# Mutations in a nanobody designed against RaiA

The target is ribosome-associated translation inhibitor RaiA from the FCB group.

Target sequence: MAVRINSRHTKLSDKTKDHIENACAKLDHFFDGIIDCEVVLERRKKHGTAVEIIVKVPHQTLVGRAESEDDNLFKSIDDAGDRVGTQLKKYHDKLVEHR

Starting nanobody, the first template, numbered sequentially: EVQLVESGGGLVQPGGSLRLSCAASGRTSRIRAAGWYRQAPGKGRELVAGIKLLLGRTGYADSVKGRFTISRDNAKNTLYLQMNSLRPEDTAVYYCAFFKRVPFNLSPDDVDYWGQGTLVTVSS

Predicted complex (target, then binder):
């Protein structure tokens, strides 16, 4: 699984990049056939950061979104990961069920 | 389980080059970071070079920057360390290390799998 970051902010710290890598690494536990993973971060002018984790699997693109109003960026990354993880589990369950 | 086997060590003159290899076997699909460490006699293991695999981020000890290059070959499941412009102070046993998660600072205490080591001796 390859991971790409698309940030509309200036720089992400090494700690934030480590957190993103670890959040994305957990997604393999739901389905081991992930083609691509892109993490999009956008700083909102008023407050907070929007996080989108976009996962490509065969025949589908799955998206987990989360946003926080404070500096809790790591929670937003984790929440987005959990939301796309739930979709990955459903995708995998449908594949196993129809096979 | 992951097994790591280093090779490519040996005796070399100052200014010479060596390429270390770390062949990995077993369940490697969930490895997230890897590194090369070295241990001189009477000293602890120190990080030489590391790679965080999903984003491809590399880092080097200041003492080896510009001389050493970490790389990997995904098809061969092998980690490399190219060592150029070798110096007597580079003499050590070199270990490859794999991590099941991305550690903050690539601490040796967080390593999940160690190789057995390969000796590099730089001597005139």

Every structure and outcome described here is a computational prediction, not a measurement.

## Leu55 to Arg, Arg57 to Lys

Mutating nanobody Leu55 to Arg and Arg57 to Lys in CDR2 makes predicted affinity much lower. In the template, Leu55 rests against target Val3, Ile5 and Glu21, while Arg57 lies along target Lys17 and forms salt bridges with Asp18 and Glu21. The variant cannot be placed reliably, and either mutation could be responsible.

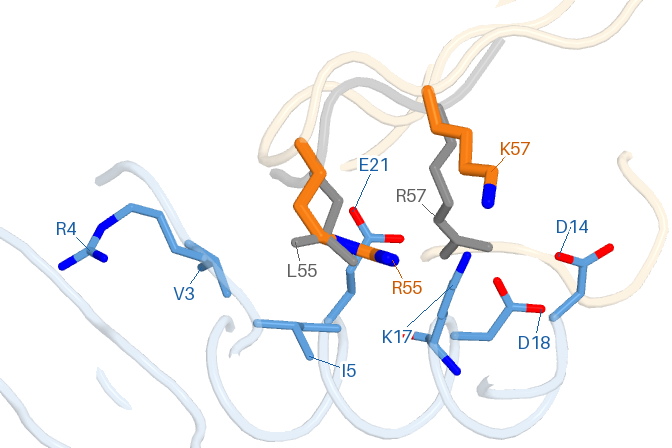
Leu55 to Arg and Arg57 to Lys overlaid on the template pose, with old side chains gray, new ones orange and target residues, including Val3, Ile5, Asp18 and Glu21, blue. The close-ups each come from a single predicted structure, whose polar contacts are dashed; only those that persist from model to model count as bonds in the text.

## Leu53 to Phe

Changing Leu53 to Phe in CDR2 leaves predicted affinity about the same. Both side chains only graze target Glu21, so the ring probably finds little to pack against. The template is kept.

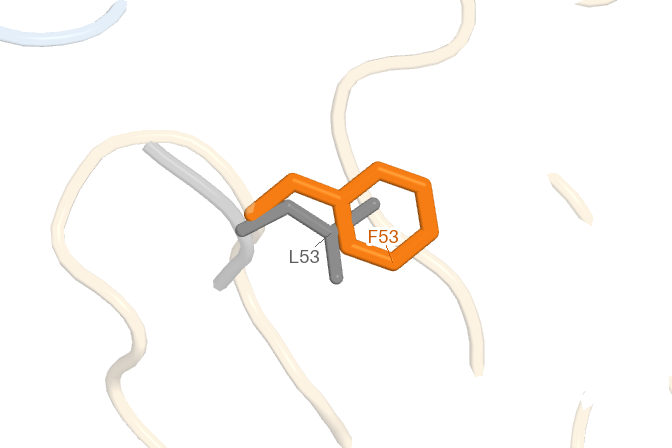
Leu53 to Phe, with no target residue close enough to draw.

## Leu53 to His

With Leu53 to His, the modelled interaction is essentially unchanged, and the template stays. The more polar ring also just brushes target Glu21, suggesting that this side chain contributes little.

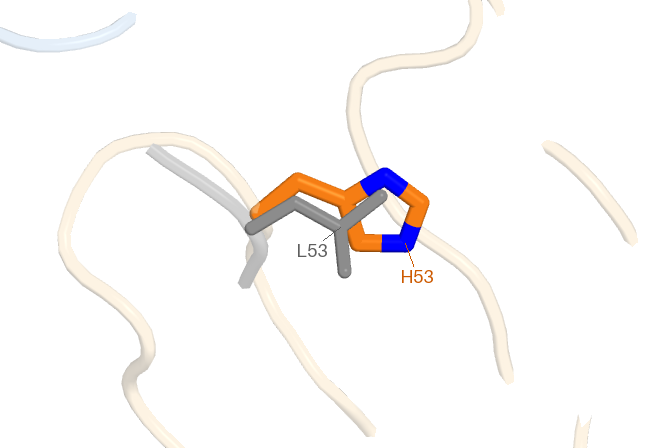
Leu53 to His, shown without target residues.

## Arg30 to Tyr, Phe104 to Ser

Arg30 to Tyr in CDR1 and Phe104 to Ser in CDR3 together give similar predicted affinity and are not retained. Arg30 touches target His29 and hydrogen-bonds to the Asp28 backbone, whereas tyrosine leans on Asp28. Serine gives up phenylalanine's contact with target Lys15. Neither original side chain appears essential.

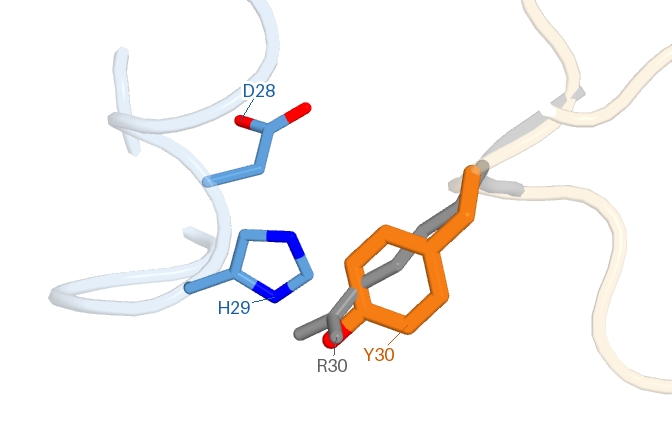
Arg30 to Tyr beside target Asp28 and His29.

## Phe104 to Arg

Mutating Phe104 to Arg makes no appreciable difference to predicted affinity, so the template stands. Packing against target Lys15 gives way to a close approach of positive charges, perhaps tolerated because solvent screens them.

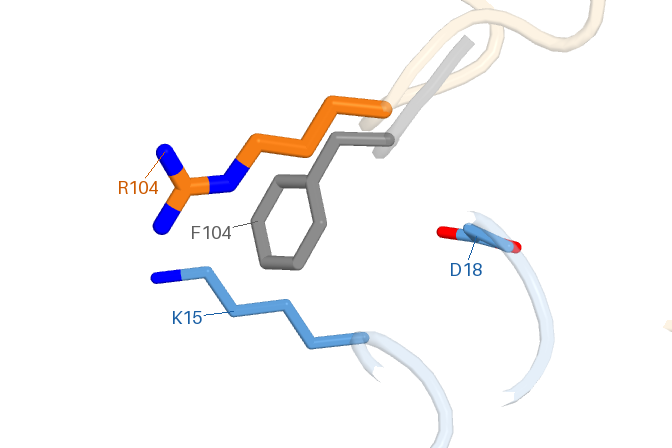
Phe104 to Arg near target Lys15 and Asp18.

## Phe104 to Leu

The modelled interaction holds steady with Phe104 to Leu, which is not adopted. Leucine skims target Asp18 instead of meeting Lys15, again suggesting that the aromatic contact is dispensable.

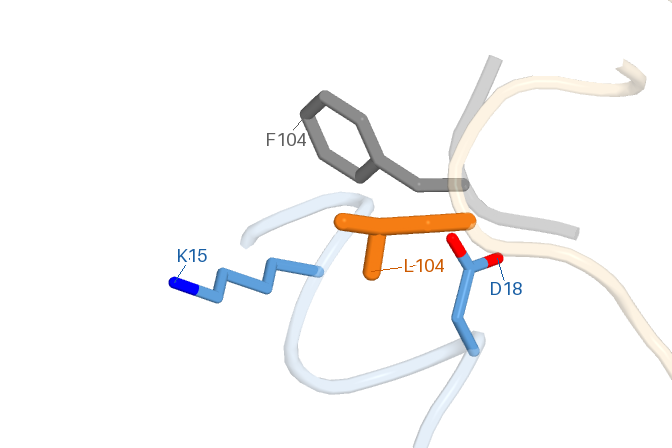
Phe104 to Leu near target Lys15 and Asp18.

## Arg57 to His

Changing Arg57 to His makes the modelled interaction far weaker, and the variant has no dependable pose. Histidine is shorter and mostly neutral, so it probably cannot replace arginine's salt bridges to Asp18 and Glu21 on the target helix.

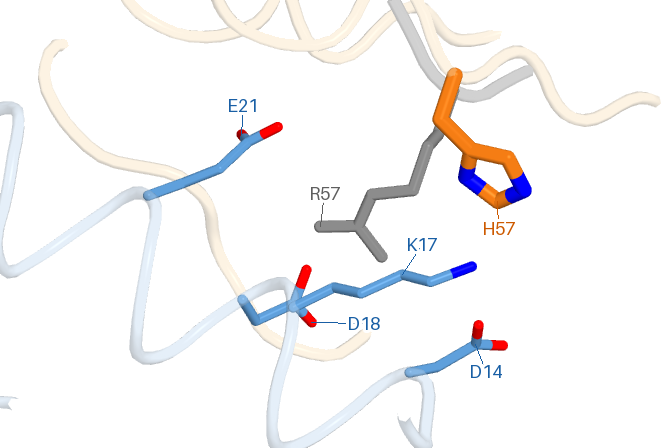
Arg57 to His with target Asp14, Lys17, Asp18 and Glu21.

## Leu55 to Glu, Arg57 to Leu, Phe104 to Asp

Combining Leu55 to Glu, Arg57 to Leu and Phe104 to Asp gives much lower predicted affinity. No trustworthy pose emerges. Plausibly, losing arginine's salt bridges and bringing an acid toward target Val3, Ile5 and Glu21 are both costly, but the effects cannot be separated.

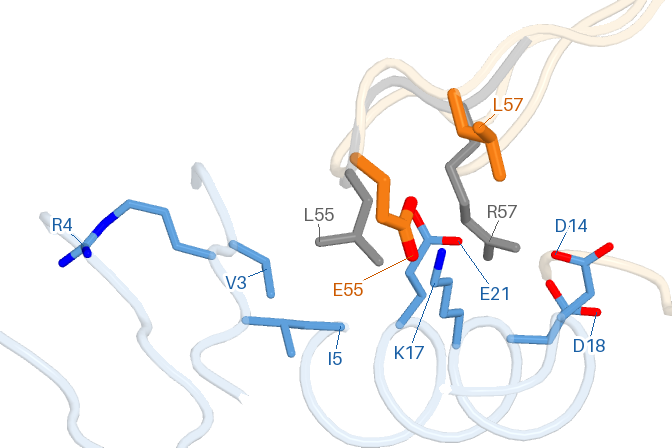
Leu55 to Glu and Arg57 to Leu overlaid on the template pose, near target Val3, Ile5, Asp18 and Glu21.

## Leu54 to His

With Leu54 to His in CDR2, predicted affinity is far lower. Leucine nestles among target Met1, strand residue Val3 and helix residues Glu21 and Ala25. The variant's placement is uncertain, but a polar ring likely suits this largely nonpolar patch poorly.

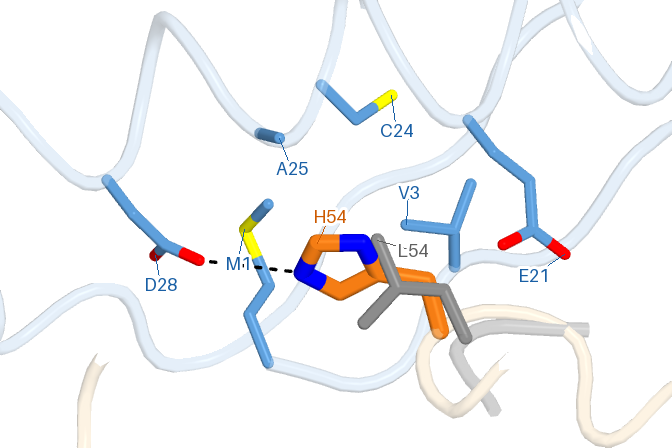
Leu54 to His among target Met1, Val3, Glu21 and Ala25.

## Phe99 to Asn, Pro103 to Ser

Phe99 to Asn and Pro103 to Ser in CDR3 leave predicted affinity level and are not kept. Neither position makes substantial contact before or after. Elsewhere, nanobody Arg57 gains a salt bridge to target Asp14, while nanobody Leu54 and Leu55 lose backbone hydrogen bonds to target Glu21, changes that may offset each other.

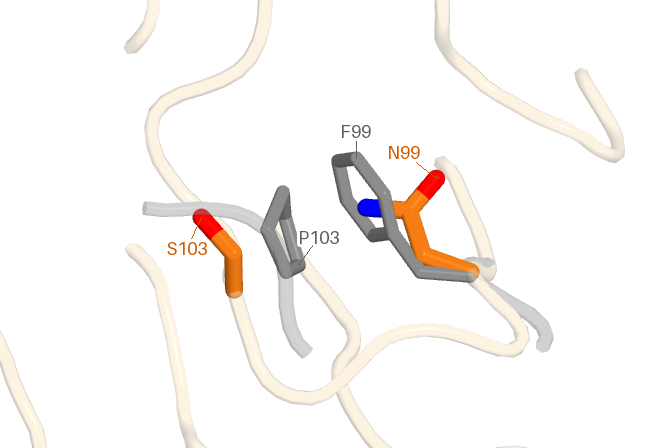
Phe99 to Asn and Pro103 to Ser, with the template overlaid on the variant's pose.

## Arg32 to Tyr

Mutating Arg32 to Tyr in CDR1 gives higher predicted affinity, and this variant becomes the template. Arginine contacts target Ala25 and forms a salt bridge with Asp28. Tyrosine packs against both and hydrogen-bonds to Asp28, so its ring may cover the helix better while preserving a polar link. Nanobody Leu55 also gains contact with target Lys17, although nanobody Val102 loses its Asp18 contact and its backbone hydrogen bond to target Asn22.

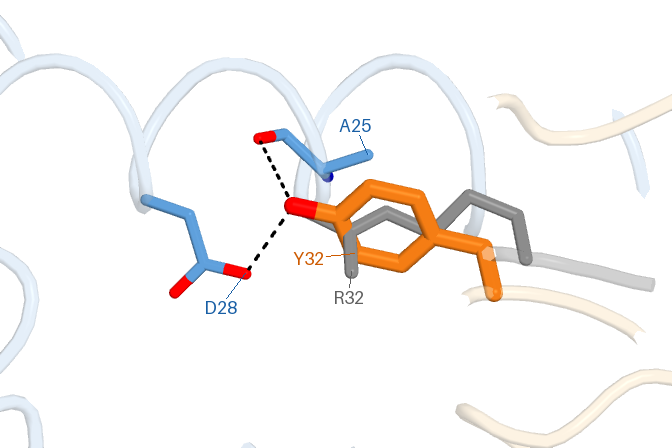
Arg32 to Tyr beside target Ala25 and Asp28.

## Tyr32 to Arg, Lys52 to Asn, Leu53 to Gly

Together, Tyr32 to Arg, Lys52 to Asn and Leu53 to Gly make the modelled interaction much weaker, with no reliable pose. The first undoes the preceding mutation. In CDR2, neutral asparagine cannot reproduce lysine's salt bridge to target Asp18, and glycine may loosen the loop. Their individual shares are unknown.

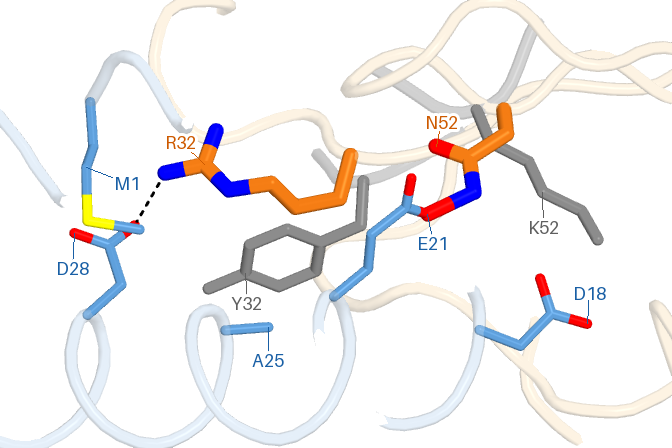
Tyr32 to Arg and Lys52 to Asn with target Asp18, Glu21, Ala25 and Asp28.

## Leu54 to Phe, Leu55 to Arg

For Leu54 to Phe with Leu55 to Arg, predicted affinity is much lower. Phenylalanine keeps leucine's packing partners but loses a backbone-to-backbone hydrogen bond with target Val3. Arginine gains a salt bridge to target Glu21, yet leaves Val3 and Ile5 and sits near positively charged Lys17. The new ion pair apparently cannot compensate.

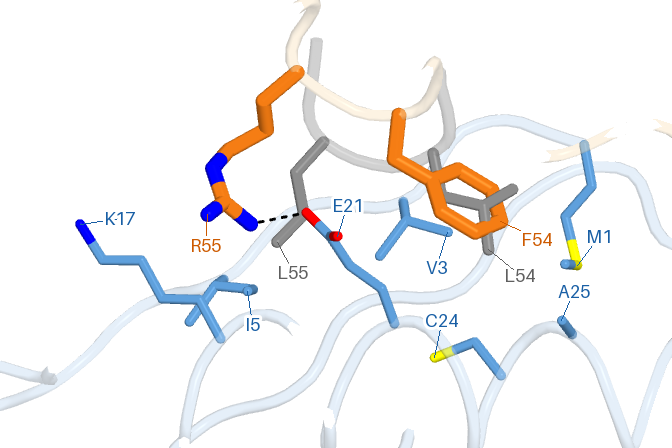
Leu54 to Phe and Leu55 to Arg with target Val3, Ile5, Lys17 and Glu21.

## Gly56 to Ser, Phe99 to Ala

Gly56 to Ser in CDR2 and Phe99 to Ala in CDR3 make the modelled interaction stronger, and both enter the template. Neither position contacts RaiA consistently, but nanobody Arg57 gains a salt bridge to target Asp14 and a hydrogen bond to its backbone. Either mutation might act indirectly through loop shape.

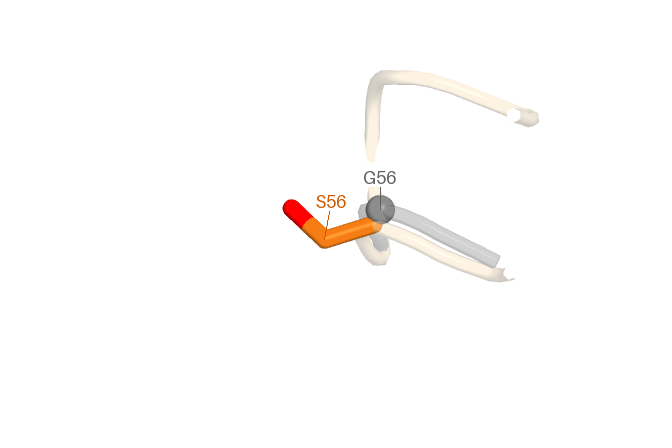
Gly56 to Ser, with no target residue close enough to draw.

## Leu55 to Lys, Val102 to Lys

Changing Leu55 to Lys and Val102 to Lys yields far lower predicted affinity and no convincing pose. In the template, CDR3 residue Val102 lies against target Glu21, Asn22 and Ala25, while Leu55 covers target Val3 and Ile5. Long, charged side chains probably disrupt one or both patches.

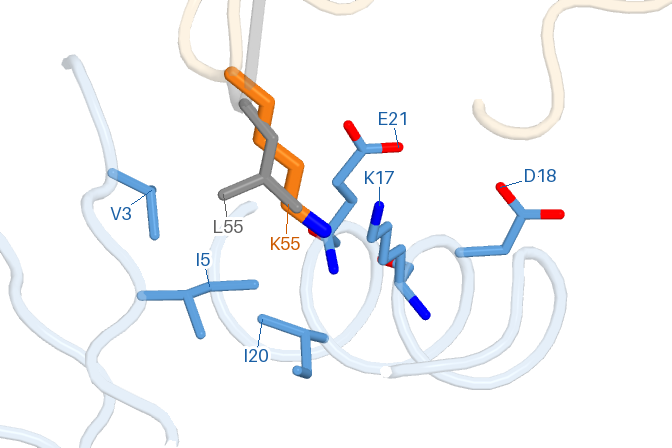
Leu55 to Lys overlaid on the template pose, near target Val3, Ile5, Lys17 and Glu21.

## Tyr32 to Arg, Pro103 to Tyr, Phe104 to Gly

With Tyr32 to Arg, Pro103 to Tyr and Phe104 to Gly, the modelled interaction gets weaker. Position 32 trades its hydrogen bond to target Asp28 for a salt bridge, and the new CDR3 residues scarcely reach target Asp18. Nanobody Arg57 also loses its salt bridge to target Asp14. The result fits a preference for Tyr32 without isolating it.

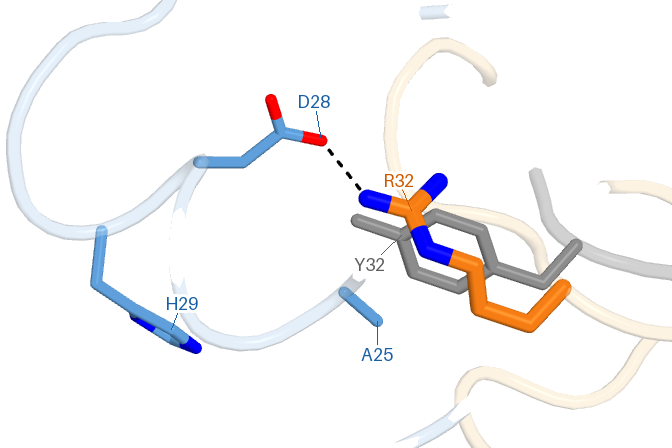
Tyr32 to Arg beside target Ala25, Asp28 and His29.

## Thr58 to Ile, Asn105 to Asp, Leu106 to Gly

Thr58 to Ile in CDR2, with Asn105 to Asp and Leu106 to Gly in CDR3, gives higher predicted affinity, and all three join the template. None of these positions touches RaiA steadily before or after, so contacts do not explain the gain.

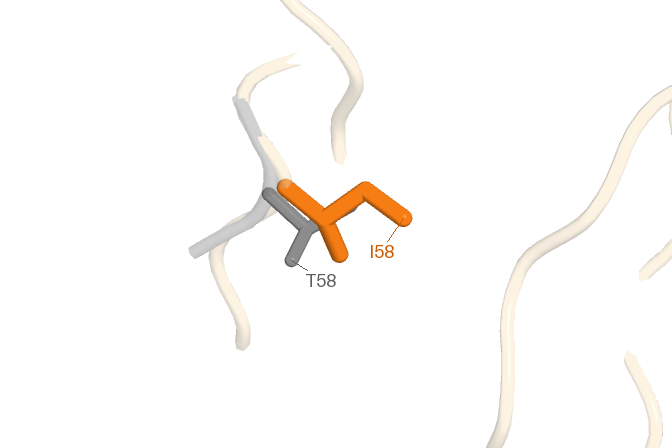
Thr58 to Ile, shown without target residues.

## Lys52 to Trp

Mutating Lys52 to Trp makes predicted affinity much lower. The salt bridge to target Asp18 disappears, and the bulky ring only grazes Glu21. Nanobody Arg57 also loses its links to target Asp14, suggesting a wider disturbance of the charged network.

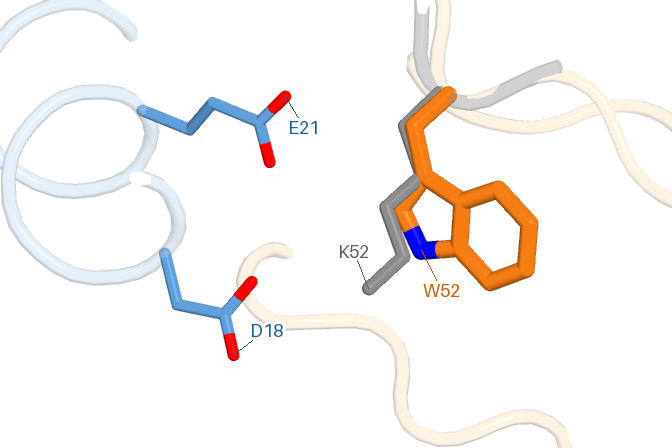
Lys52 to Trp near target Asp18 and Glu21.

## The final design and what RaiA favors

The best design carries Arg32 to Tyr, Gly56 to Ser, Thr58 to Ile, Phe99 to Ala, Asn105 to Asp and Leu106 to Gly. Its predicted affinity is much higher than the starting nanobody's, and its interface is confidently modelled.

Final sequence: EVQLVESGGGLVQPGGSLRLSCAASGRTSRIYAAGWYRQAPGKGRELVAGIKLLLSRIGYADSVKGRFTISRDNAKNTLYLQMNSLRPEDTAVYYCAFAKRVPFDGSPDDVDYWGQGTLVTVSS

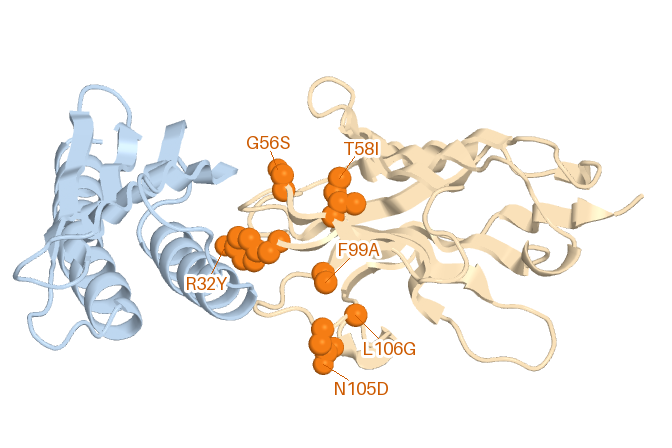
The final complex, with RaiA pale blue, the nanobody pale orange and mutated side chains as orange spheres.

The predictions favor an interface centered on CDR2. Positively charged Lys52 and Arg57 meet the acidic target helix, with lysine pairing with Asp18 and arginine with Asp14, Asp18 and Glu21. Nonpolar nanobody Leu54 and Leu55 cover target Met1, Val3, Ile5 and the adjoining helix. At nanobody position 32, tyrosine is preferred over arginine against target Ala25 and Asp28. Nanobody Val102 adds helix packing, though it is never tested alone.

Nanobody positions 30, 53 and 104 appear more tolerant, and mutations outside the contact surface can help in combination. The predictions argue against replacing Lys52 or Arg57 with neutral rings, or putting histidine at position 54. They also disfavor every variant with a charge at position 55, although each carries other mutations too.